# Mutating an antibody Fv against a TIGR04540 family protein

The target is a TIGR04540 family protein from Tissierellia: MITYYKNQIDLANSLKNIIDKYWAMEVDEEEFIKYLKQVAEKNKDLLYKEGDYTTTVRQKLGVKRLGLLTKILENS

The starting Fv, with heavy (H:) and light (L:) chains each numbered sequentially: VH: EVQLVESGGVLVKPGGSLKLSCAASGFTFSSYAMSWVRQTPEKRLEWVATINSKSSRIYYTDDVKGRFTVSRDNARNNLFLQMSHLRSEDTGIYYCSRIMGFAVAEFWGRGTTLTVSS VL: DIQMTQSPTSLSVSVGETVTITCRISENINFRLAWYQQKEGKSPQLLVYAADILEDGVPSRFSGSGSGTQYSLKINSLQSEDFGNYYCQHMYRYPSTFGGGTKVEIK

All structures and effects here come from a model that predicts and rates the interface, not from measurement.

## 1. What does L:I53L/L:M91N do?

The predicted effect is positive, and this design becomes the parent. In CDR-L2, L:L53 rests on target G67 as isoleucine did, while L:91 in CDR-L3 has no stable contact before or after. The contacts do not explain the gain.

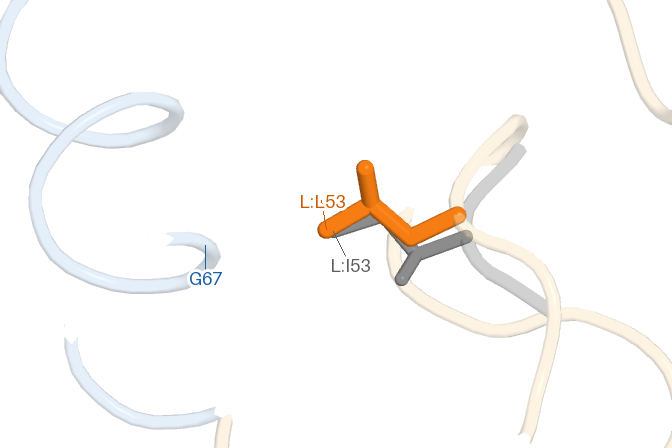
L:I53L beside target G67, with the old side chain gray, the new one orange and the target blue. The close-ups each come from a single predicted structure, whose polar contacts are dashed; some don't hold up in repeat predictions, and the text doesn't count them.

## 2. How does H:N52L/L:D56M fare?

It is predicted to be severely damaging and is dropped. In the parent, H:N52 of CDR-H2 packs against target M25 and hydrogen-bonds to its backbone, while L:D56 only grazes target K64. A leucine side chain cannot make that bond, a plausible cause, but the new complex is too uncertain to interpret.

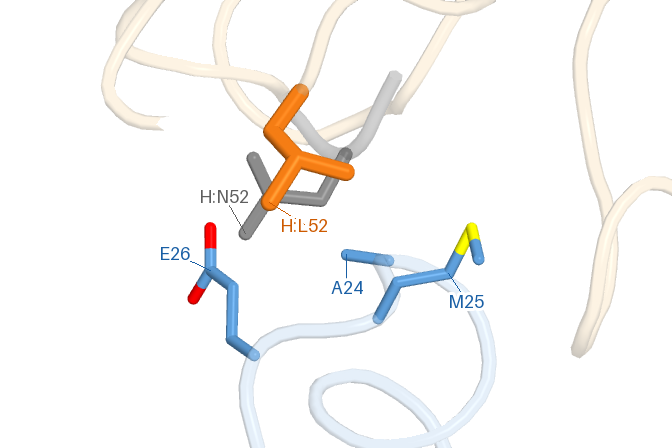
H:N52L with target A24, M25 and E26.

## 3. What about L:R32Y/L:Y94L?

The pair is predicted to be tolerated, but is not kept. In CDR-L1, tyrosine replaces the salt bridge from L:R32 to target E29 with a hydrogen bond and packing, which may compensate. L:94 in CDR-L3 loses only a faint contact with target M25.

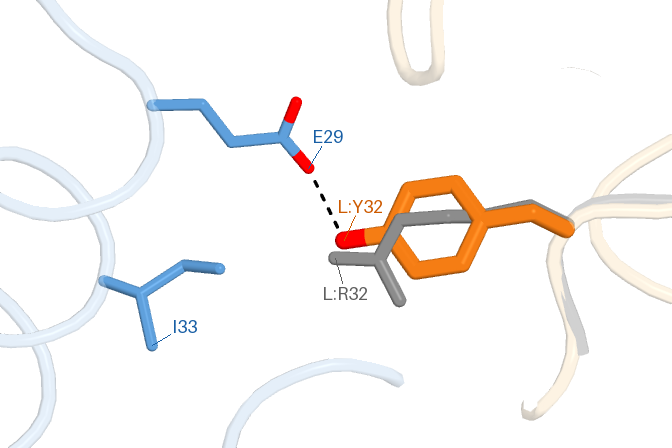
L:R32Y near target E29 and I33.

## 4. What follows from H:R57F/L:R32K?

Predicted binding diminishes, so the parent stays. L:K32 preserves the salt bridge to target E29. In CDR-H2, H:F57 merely brushes target M25, whereas arginine packed on target V27 and hydrogen-bonded to its backbone. That loss may outweigh new packing by H:M100 on target W23 and K64, though neither mutation is tested alone.

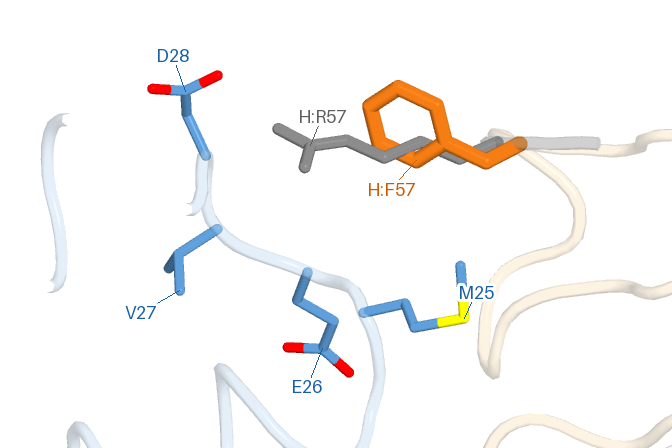
H:R57F with target M25 through D28.

## 5. How does H:Y32I/L:F31S compare?

The predicted effect is strongly negative, and both mutations are discarded. H:32 in CDR-H1 stays marginal to target A24, but serine gives up the packing of L:F31 in CDR-L1 on target K71 and N75. The ring probably covers surface that serine cannot. Heavy-chain contacts also shift, with H:S53 losing its backbone bond to target A24.

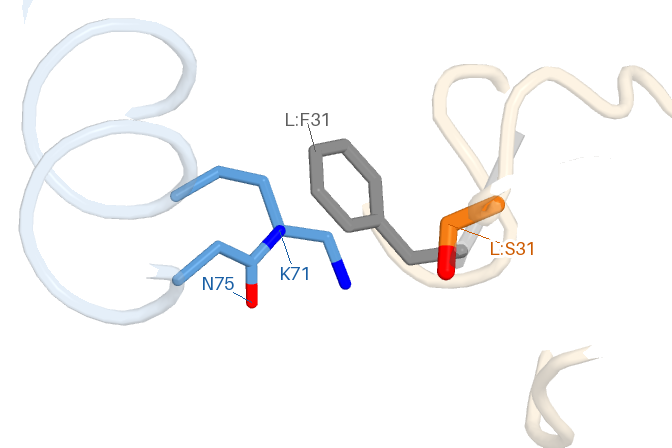
L:F31S beside target K71 and N75.

## 6. What happens with H:F102G/L:Y94L?

This design is predicted to diminish binding and is set aside. Glycine removes the CDR-H3 ring that lay against target L68, K71 and I72, and only skims target Y22. Lost hydrophobic packing is the likelier cause, since L:94 keeps its faint contact with target M25.

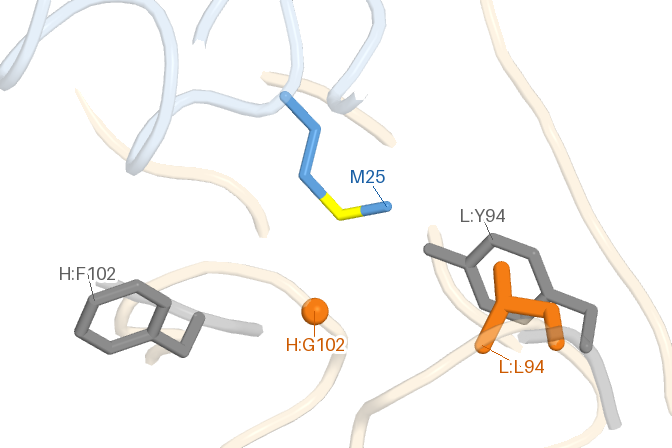
H:F102G/L:Y94L near target M25, with the old binder laid onto the new pose.

## 7. What does L:Y49M change?

It is predicted to boost binding and is carried forward. This framework tyrosine hardly met target K64, whereas methionine packs against it, perhaps because a flexible chain fits better along the lysine's hydrocarbon stem.

CDR-H3 contacts change too: H:M100 settles on target W23 and K64, and H:G101 forms a backbone hydrogen bond with W23. In exchange, H:F102 leaves target L68 and I72, and H:S53 loses its bond to target A24.

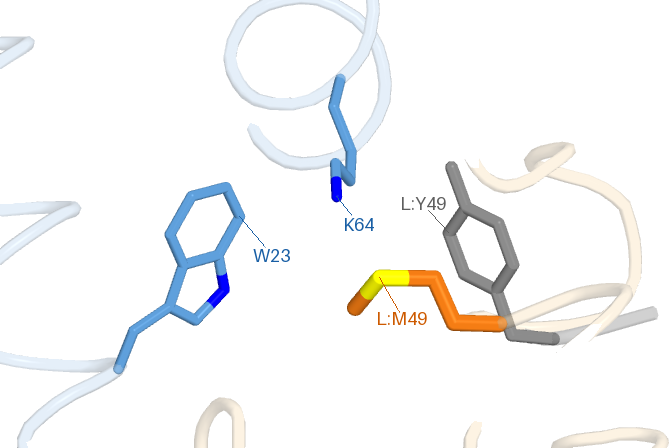
L:Y49M with target W23 and K64.

## 8. What about H:S56T?

The predicted effect is neutral, leaving the parent unchanged. Neither side chain at this CDR-H2 position engages the target steadily, so the added methyl group probably has little to touch.

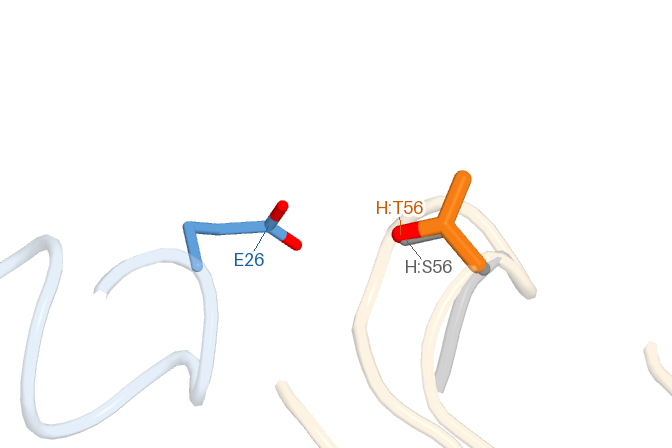
H:S56T near target E26.

## 9. How does L:R32S fare?

Predicted binding falls sharply, and arginine stays. The salt bridge to target E29 disappears, as does the packing of L:M49 on target K64. Given the tolerated tyrosine in design 3, reaching E29 may matter more than carrying a positive charge, and serine seems too short.

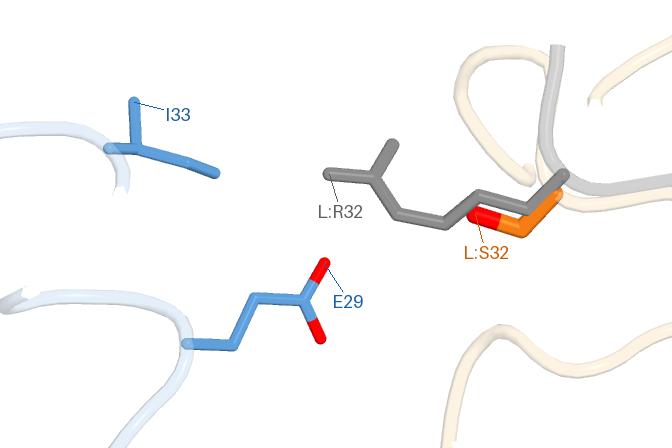
L:R32S with target E29 and I33.

## 10. What does H:S53R do?

It is predicted to be damaging and is not adopted. In CDR-H2, arginine trades serine's hydrogen bond to target E26 for packing and a salt bridge, but neighboring H:K54 loses its own bridge to E26. The two positive side chains may be competing for one carboxylate.

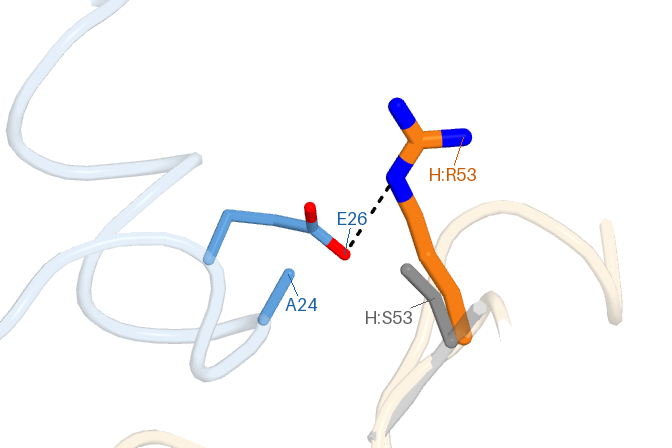
H:S53R beside target A24 and E26.

## 11. What follows from H:I99F/L:E55Q?

The predicted effect is negative, so the parent stands. H:99 in CDR-H3 remains at the fringe of target W23. In CDR-L2, uncharged L:Q55 cannot keep glutamate's salt bridge to target K64, and L:M49 also disengages from that lysine. These losses may outweigh new contacts from H:S53 and H:F102.

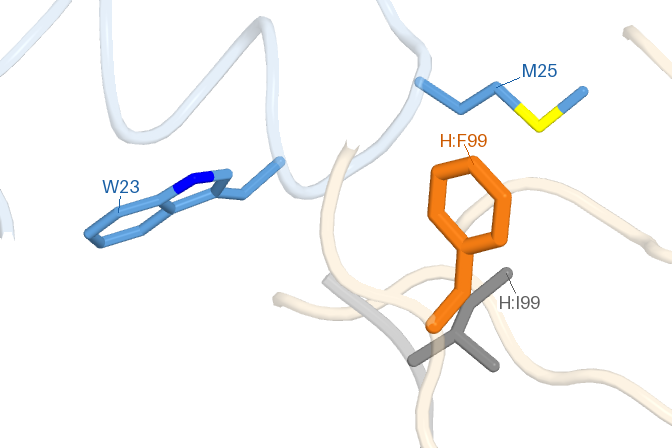
H:I99F near target W23 and M25.

## 12. How does H:I99T/L:N30S compare?

Predicted to be advantageous, it becomes the parent. Both sites remain peripheral, with H:T99 grazing target W23 and L:S30 in CDR-L1 grazing target N75. H:F102 now packs against target M25, suggesting an indirect benefit that cannot be assigned to either mutation.

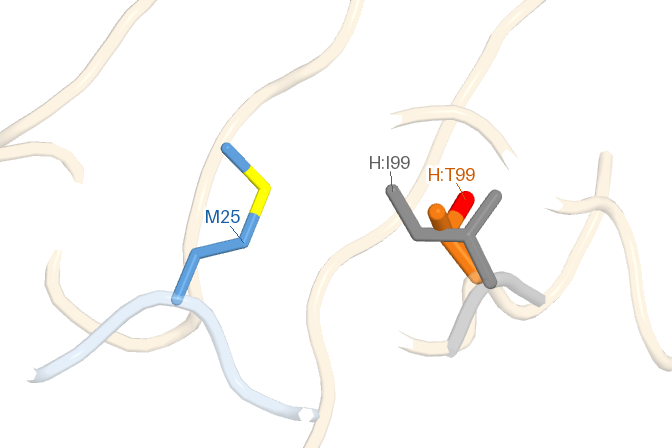
H:I99T with target M25.

## 13. What happens with H:G101S/L:E55I?

The pair is predicted to diminish binding greatly and is rejected. H:S101 keeps the backbone bond to target W23 and adds packing on target Y22. However, nonpolar L:I55 forfeits the salt bridge to target K64, L:M49 leaves that lysine, and H:F102 leaves target M25. The missing charge is again a suspect, though serine may contribute.

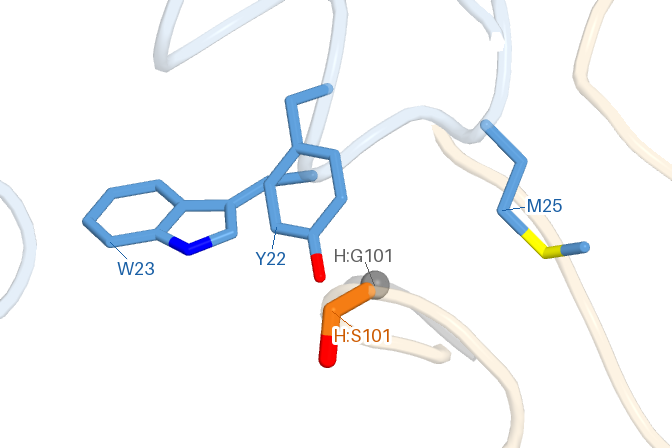
H:G101S among target Y22, W23 and M25.

## 14. What does L:R32N/L:E55W change?

The predicted effect is strongly negative, and neither mutation is kept. L:N32 makes no stable contact with target E29, echoing serine. L:W55 packs on target K64 instead of pairing with its charge. Although L:D56 picks up a bridge to K64, H:E106 loses its own, and H:M100 and L:M49 stop packing there. Both mutations could be costly.

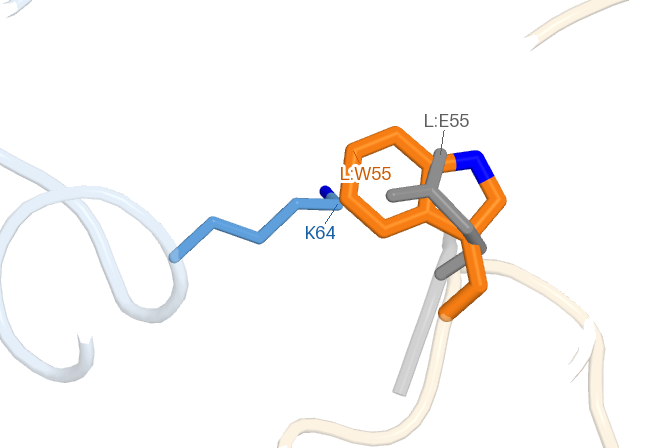
L:E55W beside target K64.

## 15. What about H:Y59L?

It is predicted to be tolerated, and the parent keeps tyrosine. Leucine at this CDR-H2 site only brushes target M25, where the ring packed. H:F102 also leaves M25, and H:R57 leaves target V27, so these contacts seem dispensable here.

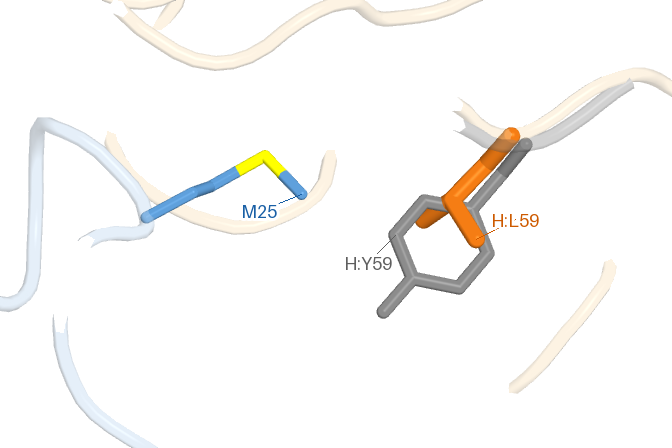
H:Y59L near target M25.

## 16. How does L:L53F fare?

This mutation is predicted to be highly damaging, so leucine stays. Leucine lies against target G67 and K71, while phenylalanine contacts target V63, K64 and G67, and L:A50 loses its packing on K71. The ring may be too bulky to let CDR-L2 sit properly against this helix.

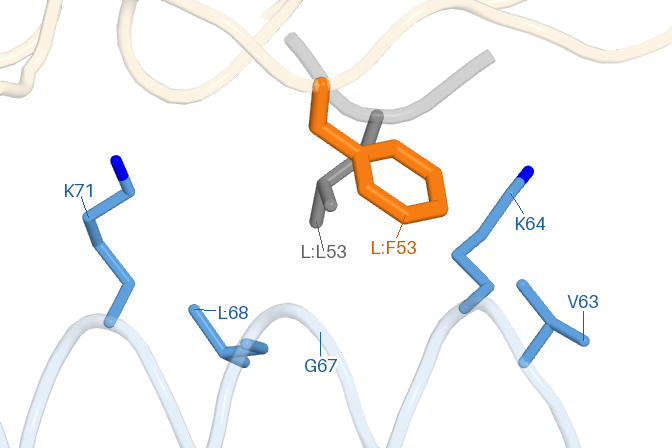
L:L53F with target V63, K64, G67, L68 and K71.

## 17. What does H:S55G/L:Y94L do?

It is predicted to boost binding, and both mutations are kept. Neither site contacts the target steadily, before or after. Elsewhere, H:N52 gains packing and a hydrogen bond with target E26, and H:S53 regains its backbone bond to target A24, while H:R57 leaves target V27. Glycine may let CDR-H2 adopt a better-fitting turn, but its effect is not isolated.

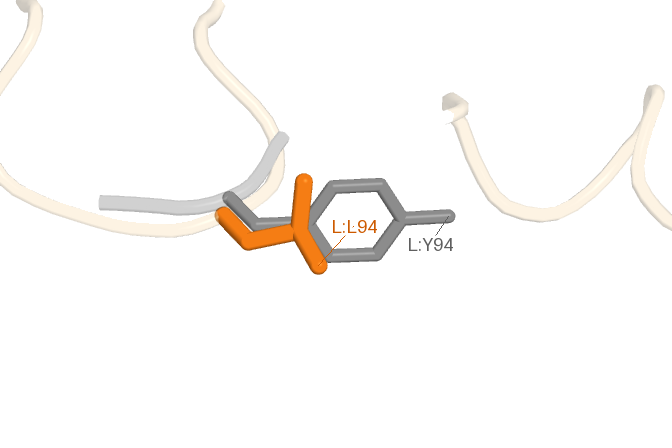
L:Y94L, with no target residue close enough to be drawn.

## What does this target want from a binder?

Design 17 is the best overall, with a large predicted gain over the start: VH: EVQLVESGGVLVKPGGSLKLSCAASGFTFSSYAMSWVRQTPEKRLEWVATINSKGSRIYYTDDVKGRFTVSRDNARNNLFLQMSHLRSEDTGIYYCSRTMGFAVAEFWGRGTTLTVSS VL: DIQMTQSPTSLSVSVGETVTITCRISENISFRLAWYQQKEGKSPQLLVMAADLLEDGVPSRFSGSGSGTQYSLKINSLQSEDFGNYYCQHNYRLPSTFGGGTKVEIK

It carries H:S55G/H:I99T and L:N30S/L:Y49M/L:I53L/L:M91N/L:Y94L.

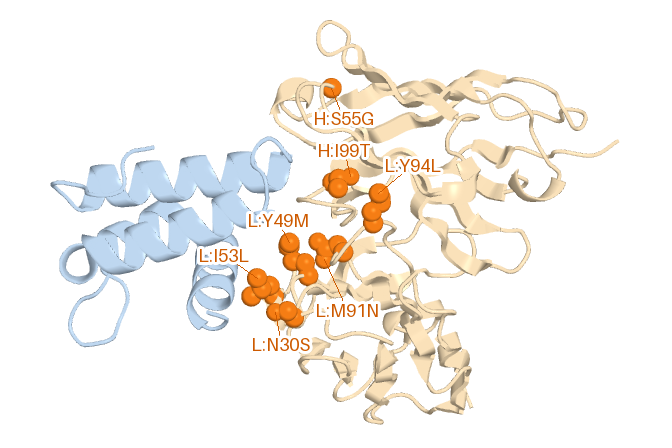
The final complex, with the target pale blue, the binder pale orange and side chains that differ from the start as orange spheres.

The predictions favor partners for the target's charged residues. Target K64 pairs with acidic L:E55 and H:E106, while flexible L:M49 and H:M100 pack against it. Target K71 meets acidic L:D52 and aromatic L:F31. Target E29 calls for a long hydrogen-bond donor at L:32, such as arginine, and target G67 suits a leucine at L:53.

Along target W23 to E26, the favored design makes hydrogen bonds through compact H:N52, H:S53 and H:G101, and surrounds target M25 with side chains including H:A33, H:T50 and aromatic H:F102.

Single mutations argue against serine at L:32, phenylalanine at L:53 and arginine at H:53. Paired mutations suggest, less firmly, keeping the charge at L:55, the amide at H:52, the arginine at H:57 and the rings at L:31 and H:102. The predicted gains come mostly from changes at lightly contacting or noncontacting positions that leave these residues in place.